Nanobody mutations against bacterial CutA

The target was the bacterial divalent-cation tolerance protein CutA.

Target sequence: MAAPLPWLVVTTVGSREQAQQLARTIVHLQLAACAQIEAIESIYRWRGEVLEGSEFRVLFKTQPARYAQIEAAIRQHHPYELPAIHALATCAADPAYAAWVTENSAGKGDHVPTGDLL

Starting nanobody, numbered sequentially along the chain: QVQLVESGGGLVQAGGSLRLSCAASGLTLGDYSVGWFRQAPGKEREFVAAIRFYDSITYADSVKGRFTISRDNSKNTQYLQMNSLKPEDTAVYYCAAISHPRRSLIEDADYWGQGTQVTVSS

Predicted structure:
Amino acid sequence: MAAPLPWLVVTTVGSREQAQQLARTIVHLQLAACAQIEAIESIYRWRGEVLEGSEFRVLFKTQPARYAQIEAAIRQHHPYELPAIHALATCAADPAYAAWVTENSAGKGDHVPTGDLL
Amino acid sequence: QVQLVESGGGLVQAGGSLRLSCAASGLTLGDYSVGWFRQAPGKEREFVAAIRFYDSITYADSVKGRFTISRDNSKNTQYLQMNSLKPEDTAVYYCAAISHPRRSLIEDADYWGQGTQVTVSS
Repeated sequence: MAAPLPWLVVTTVGSREQAQQLARTIVHLQLAACAQIEAIESIYRWRGEVLEGSEFRVLFKTQPARYAQIEAAIRQHHPYELPAIHALATCAADPAYAAWVTENSAGKGDHVPTGDLL
Repeated sequence: QVQLVESGGGLVQAGGSLRLSCAASGLTLGDYSVGWFRQAPGKEREFVAAIRFYDSITYADSVKGRFTISRDNSKNTQYLQMNSLKPEDTAVYYCAAISHPRRSLIEDADYWGQGTQVTVSS
């Protein structure tokens, strides 16, 4: 039985420290097997203007079954007033890597203590 | 000039209710992400609830199910209905507003109110 193809769940925050904190929280909850952080520059529209900023993108490697849970957890812990959160499906993956992602994104939502998300 | 003015605080017994108001002048609340924070003596200011952009509502875990946030655009006022109050809810309550979508209310708010005291006796 082959593991499902992984999804990449993507979000963006304003500092490396925010990215690290969010990444640690999500991986600790087993909602993603891995989080990768990269510095980016953004140009975007807001209220009729074009704005610019430096940000940090976080790429979570997870199974498709976790998307609703990881989205909710990211939104709960996100520092932005309007966070970007979306998923990218993969069309192919190395089977051993996909298995590792599935095993490490099984979720702990059924026993995650309120207030102990360190 | 922009002003946020909190009101509705006071002394209440545990289990009771209060309704806080944040009235704005010089800005339209519906164009901002607007939230409530609280600070007890000797503690850091903490998030309570917000109506964010596109009317996304969030609550701190400690107040979910007990507090309800709402906005009346005709009065340019945001409300925090606080039910089932506990002594732990004792704090000065502040409203804050921010216009930028990729910033944080607590760290980067454009405006803060002066605060209103809520005291919950056991």

All structures and effects on binding were computed, not measured.

Round 1 made three CDR3 mutations: S99->F, R102->K and R103->K. The backbones of S99 and R103 hydrogen-bonded to target W46 and E81 respectively, while R102 lay against target Y44 and Y80 and formed a salt bridge with E55. The set was predicted to be helpful and was kept. Those contacts survived, although binder D61 lost a hydrogen bond to target Q76. F99 added packing against target W46 and R47, a plausible source of the gain.

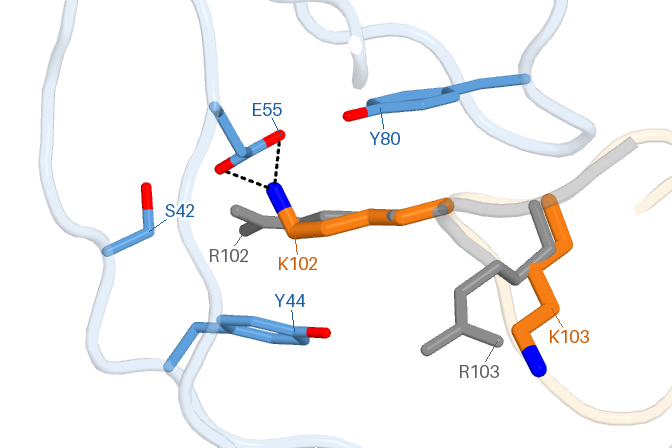
R102->K and R103->K near target Y44, E55 and Y80, with old side chains gray, new ones orange and target residues blue. Dashes in these pictures mark polar contacts in a single prediction; the description keeps to bonds found in a majority of the models.

Round 2 tried G30->A, F53->W, P101->I and K103->L. G30 grazed target R47, F53 and P101 rested on target W46 and L82, and the backbones of P101 and K103 bonded to target E81. This was predicted to be very harmful. No reliable binding pose emerged, perhaps because larger side chains crowded the hydrophobic patch.

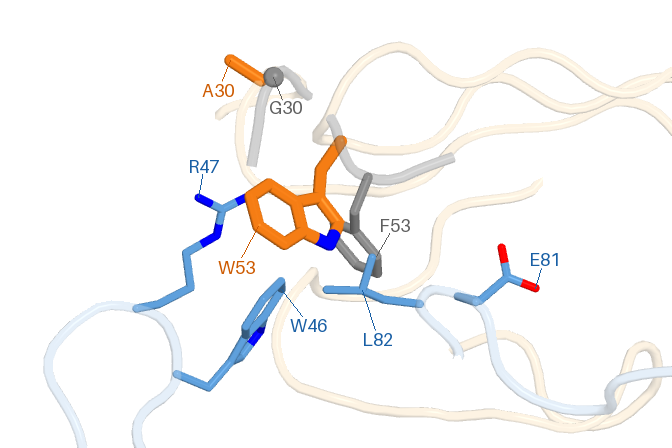
F53->W and G30->A, overlaid on the earlier pose, near target W46, R47, E81 and L82.

Round 3 combined R52->K, S56->L and P101->L. R52 formed a salt bridge with target E81, S56 had no stable partner, and P101 paired with the backbone of target E81 and L82. The prediction was strongly harmful, with no convincing complex. Losing proline may have loosened the loop that made this pairing.

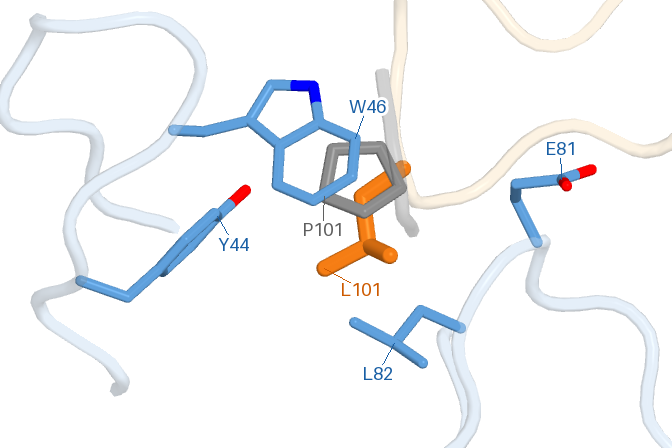
P101->L beside target Y44, W46, E81 and L82.

Round 4 introduced F53->P, F99->Y, K102->H and L105->P. Both phenylalanines touched target W46, K102 paired with target E55, and the L105 backbone bonded to target E81. Together they were predicted to be very harmful, leaving the pose uncertain. Mostly neutral histidine may have forfeited the salt bridge, and proline at 105 cannot donate a backbone hydrogen bond.

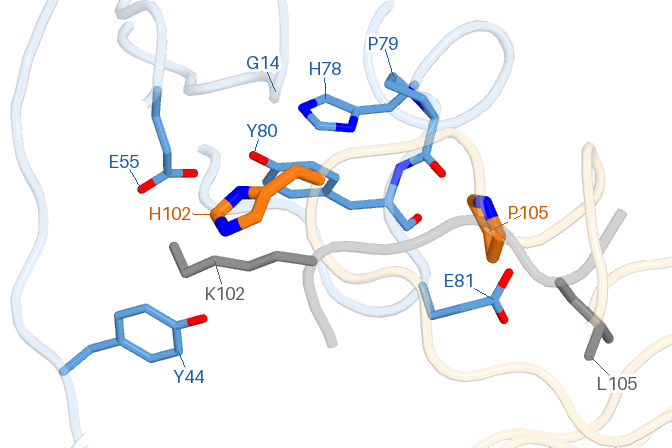
K102->H and L105->P, overlaid on the earlier pose, near target Y44, E55, Y80 and E81.

In round 5 the mutations were D31->N, F53->Y, K103->R and S104->D. D31 and K103 made backbone bonds to target R47 and E81 respectively, F53 covered target W46, E81 and L82, and S104 brushed target P79 and E81. The predicted effect was severely harmful. The nanobody could not be placed reliably, possibly because D104 repelled target E81.

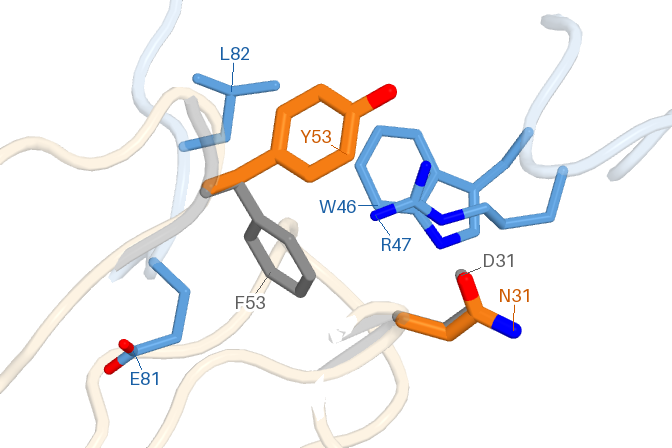
F53->Y and D31->N, overlaid on the earlier pose, near target W46, R47 and E81.

Round 6 paired F53->I, at the contact with target W46, E81 and L82, with S104->T, on the fringe of target P79 and E81. The pair was predicted to be very harmful and gave no dependable pose. Both new side chains branch near the backbone, which may have fitted poorly here.

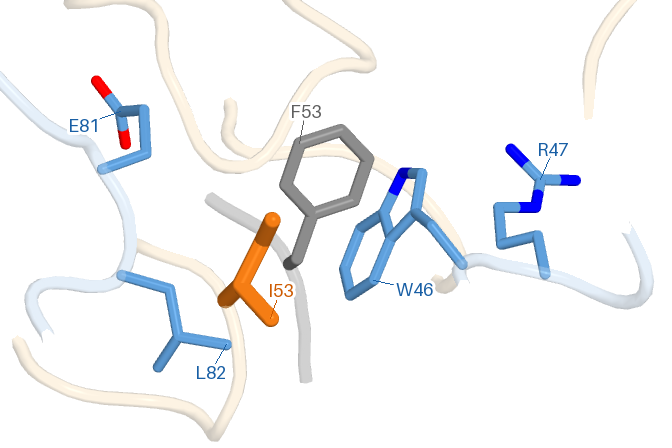
F53->I among target W46, R47, E81 and L82.

Round 7 brought G30->S, F53->P, H100->N and I106->R. F53 sat on target W46, E81 and L82, G30 and H100 made only glancing contacts, and I106 had no steady one. Predicted to be helpful, this became the best design so far. P53 kept the phenylalanine's partners, and N100 hydrogen-bonded to target Y44. Binder F99 reached target E49, while D31 traded its backbone bond to target R47 for packing. The new hydrogen bond or a stiffer CDR2 could explain the gain, but neither was isolated.

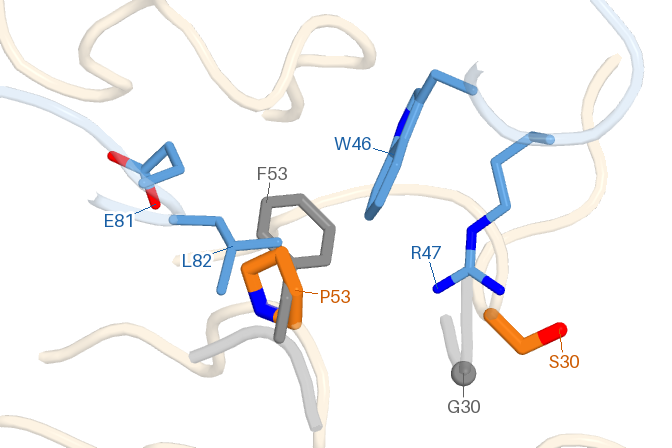
F53->P and G30->S near target W46, R47, E81 and L82.

Round 8 tested I98->S, F99->W, N100->S and K102->D. In that order, the old residues contacted target E81, W46, Y44 and E55. The combination was predicted to be highly harmful. No clear pose remained, and placing a negative charge beside target E55 was a likely contributor.

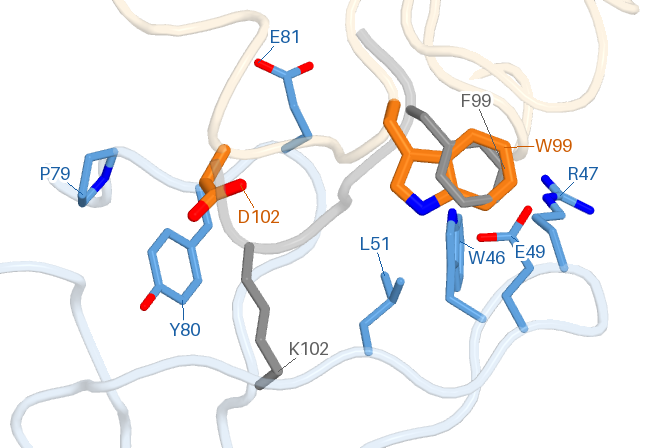
F99->W and K102->D, overlaid on the earlier pose, near target W46, R47, E49 and Y80.

Round 9 made P53->Y, F99->I, K102->I and S104->W. P53 and F99 leaned on target W46, K102 paired with target E55, and S104 lay at the interface edge. These were predicted to be very harmful, with no trustworthy complex. Isoleucine cannot form a salt bridge, and the added aromatic bulk may have clashed.

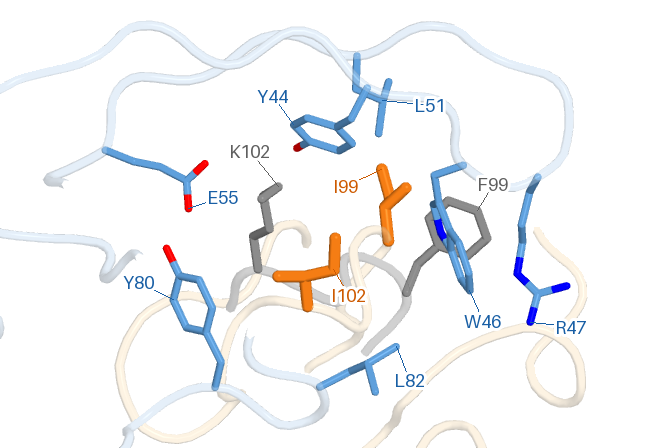
K102->I and F99->I near target Y44, W46, E55 and Y80.

Round 10 applied S30->G, Y54->H and F99->G. S30 skimmed target R47, Y54 touched target L82, and F99 spanned target W46, R47 and E49. The result was predicted to be strongly harmful, and the pose was unresolved. Glycine at 99 probably cost both packing and loop rigidity.

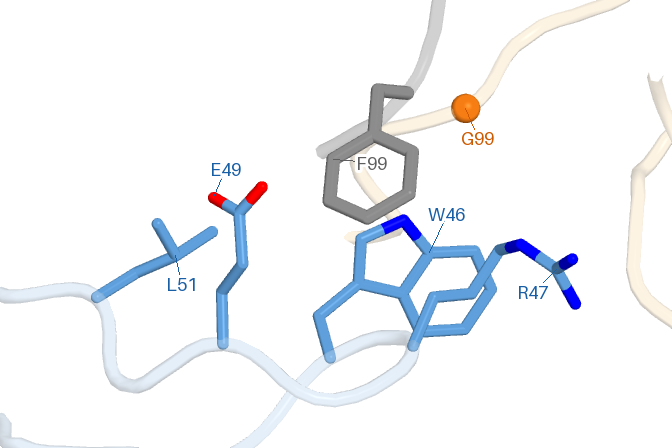
F99->G beside target W46, R47, E49 and L51.

Round 11 coupled S33->F with P53->H. S33 hydrogen-bonded to target E81, and P53 nestled against target W46, E81 and L82. The pair was predicted to be harmful. F33 packed against target W46 and E81 without the hydrogen bond, H53 retained only W46, and binder Y54 lost target L82. The added rings apparently could not make up for those losses.

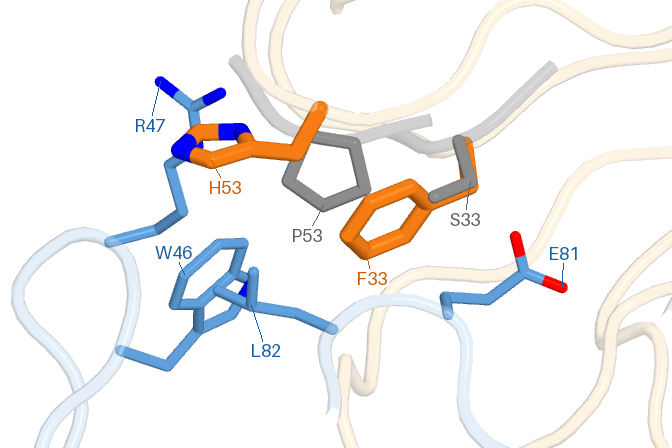
P53->H and S33->F near target W46, R47, E81 and L82.

Round 12 comprised S30->Y, R52->S, F99->W and S104->H. S30 and S104 were peripheral, R52 formed a salt bridge with target E81, and F99 covered target W46, R47 and E49. This set was predicted to be very harmful and yielded no reliable pose. Depriving the glutamate of its charged partner was one plausible cause.

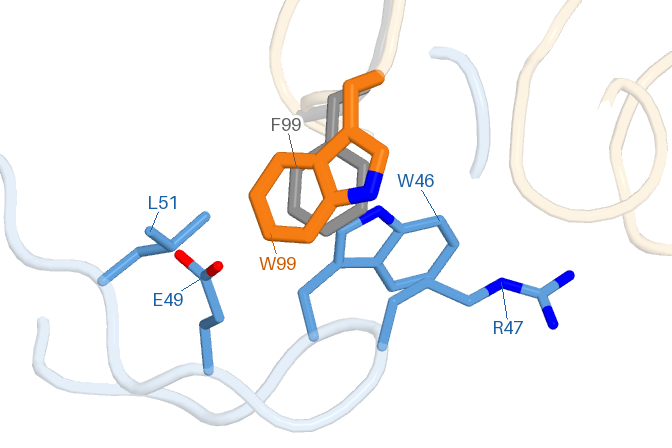
F99->W beside target W46, R47, E49 and L51.

In round 13, K102->Y replaced the lysine touching target Y44, E55 and Y80, and L105->K replaced a leucine whose backbone bonded to target E81. The prediction was severely harmful. No settled pose appeared, suggesting that a lysine at 105 could not substitute for the one at 102.

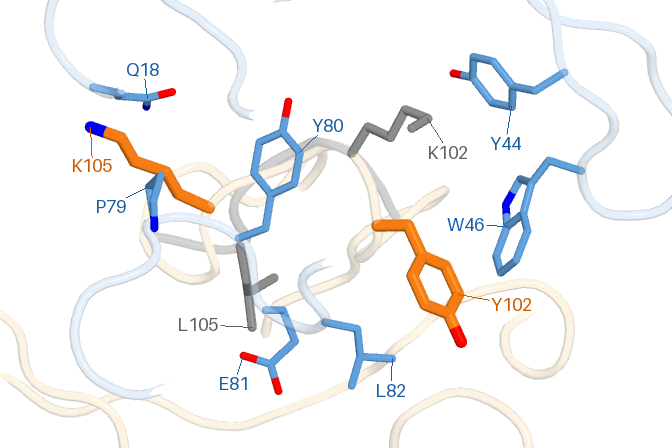
K102->Y and L105->K near target Y44, W46, Y80 and E81.

Round 14 tried D31->G, P53->W, Y54->L and F99->L. D31 then had a salt bridge with target R47, while the other three packed around target W46 and L82. The mutations were predicted to be very harmful, leaving no credible complex. Losing a charge pair while reshaping the hydrophobic contact may have been too disruptive.

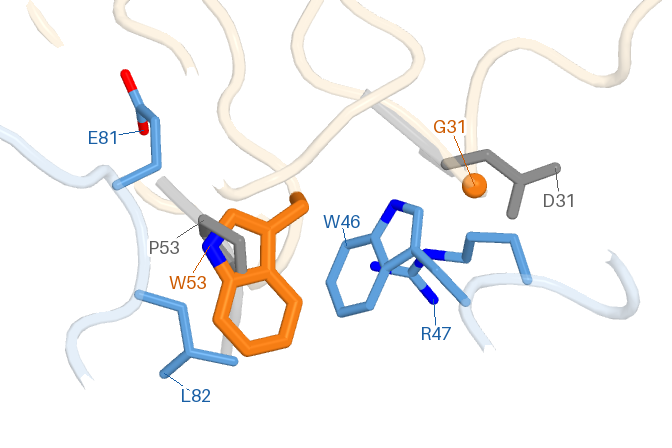
P53->W and D31->G near target W46, R47, E81 and L82.

Round 15 made L29->F and S56->R, at two positions without steady target contacts. The pair was predicted to be helpful and was carried forward. F29 still had no partner, but R56 formed a salt bridge with target D116 and a hydrogen bond to the backbone of target E81. These probably outweighed repulsion from nearby target R75, although an indirect contribution from F29 remained possible.

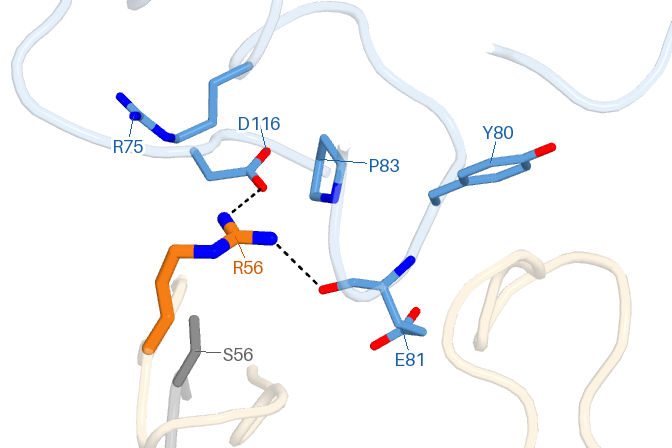
S56->R among target R75, Y80, E81, P83 and D116.

Round 16 introduced Y54->D and K103->D. Y54 rested on target L82, and K103 paired with the backbone of target E81. The two were predicted to be highly harmful, and the pose became uncertain. Lost packing and repulsion from that glutamate were both plausible reasons.

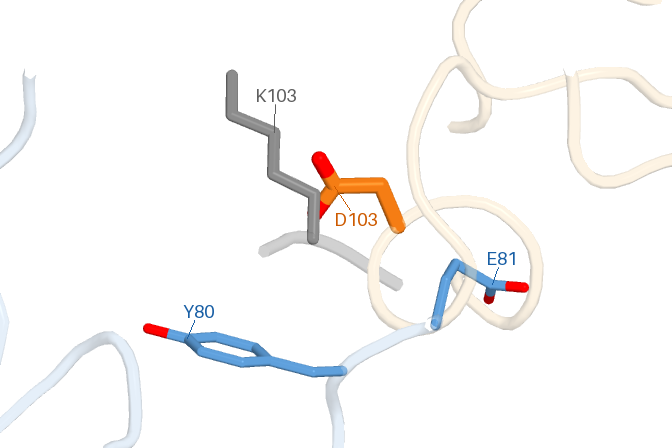
K103->D, overlaid on the earlier pose, beside target Y80 and E81.

Round 17 exchanged two prolines through P53->Q and P101->I. Each contacted target W46, E81 and L82. The change was predicted to be very harmful. Q53 kept target W46 and hydrogen-bonded to R47 but lost E81 and L82. I101 preserved the backbone bonds and added packing against target L82, and binder Y54 gained target W46. The contacts hardly explained so large a drop, but lost loop rigidity might.

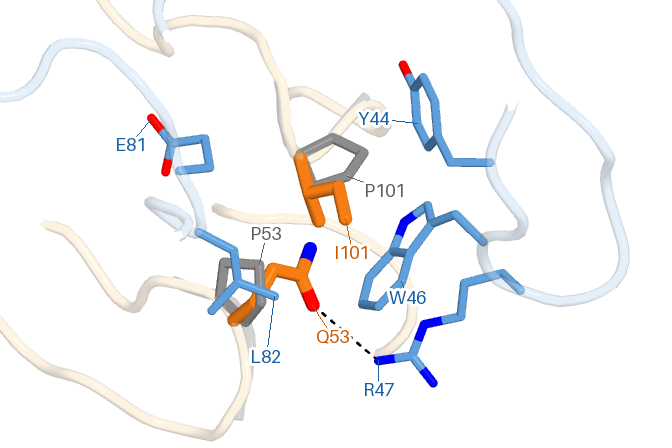
P101->I and P53->Q near target Y44, W46, R47, E81 and L82.

Round 18 combined P53->L, Y59->F, P101->Q and L105->I. Both prolines lay against target W46, Y59 grazed target D116, and the L105 backbone bonded to target E81. The predicted effect was strongly harmful, with no dependable pose. Removing the prolines may again have loosened the loops.

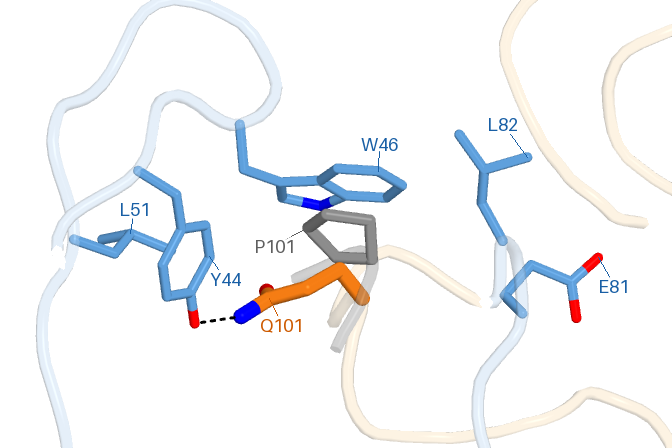
P101->Q beside target Y44, W46, E81 and L82.

The best design overall came from round 15 and was predicted to be far better than the start. It carried L29->F, G30->S, F53->P, S56->R, S99->F, H100->N, R102->K, R103->K and I106->R.

Final sequence: QVQLVESGGGLVQAGGSLRLSCAASGLTFSDYSVGWFRQAPGKEREFVAAIRPYDRITYADSVKGRFTISRDNSKNTQYLQMNSLKPEDTAVYYCAAIFNPKKSLREDADYWGQGTQVTVSS

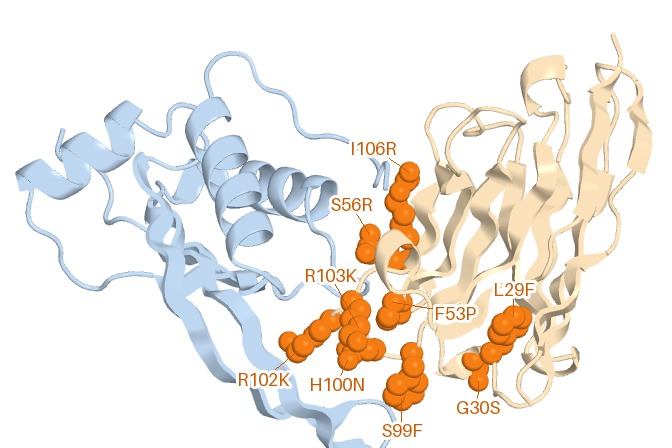
The final complex, with the target pale blue, the binder pale orange and mutated side chains as orange spheres.

The predictions favored a binder that surrounded target E81 with a small hydroxyl side chain at 33, arginine at 52 and backbone hydrogen bonds from 101, 103 and 105. The hydrophobic patch at target W46 and L82 suited prolines at binder 53 and 101, with aromatic Y54 and F99. Around this core, they favored asparagine at 100 for target Y44, lysine or arginine at 102 for target E55, and arginine at 56 for target D116.

They disfavored removing the positive charge at binder 102, replacing P101 or F99, and placing acidic residues near target E81. Every round changed several residues together, so these preferences for single positions remained inferences.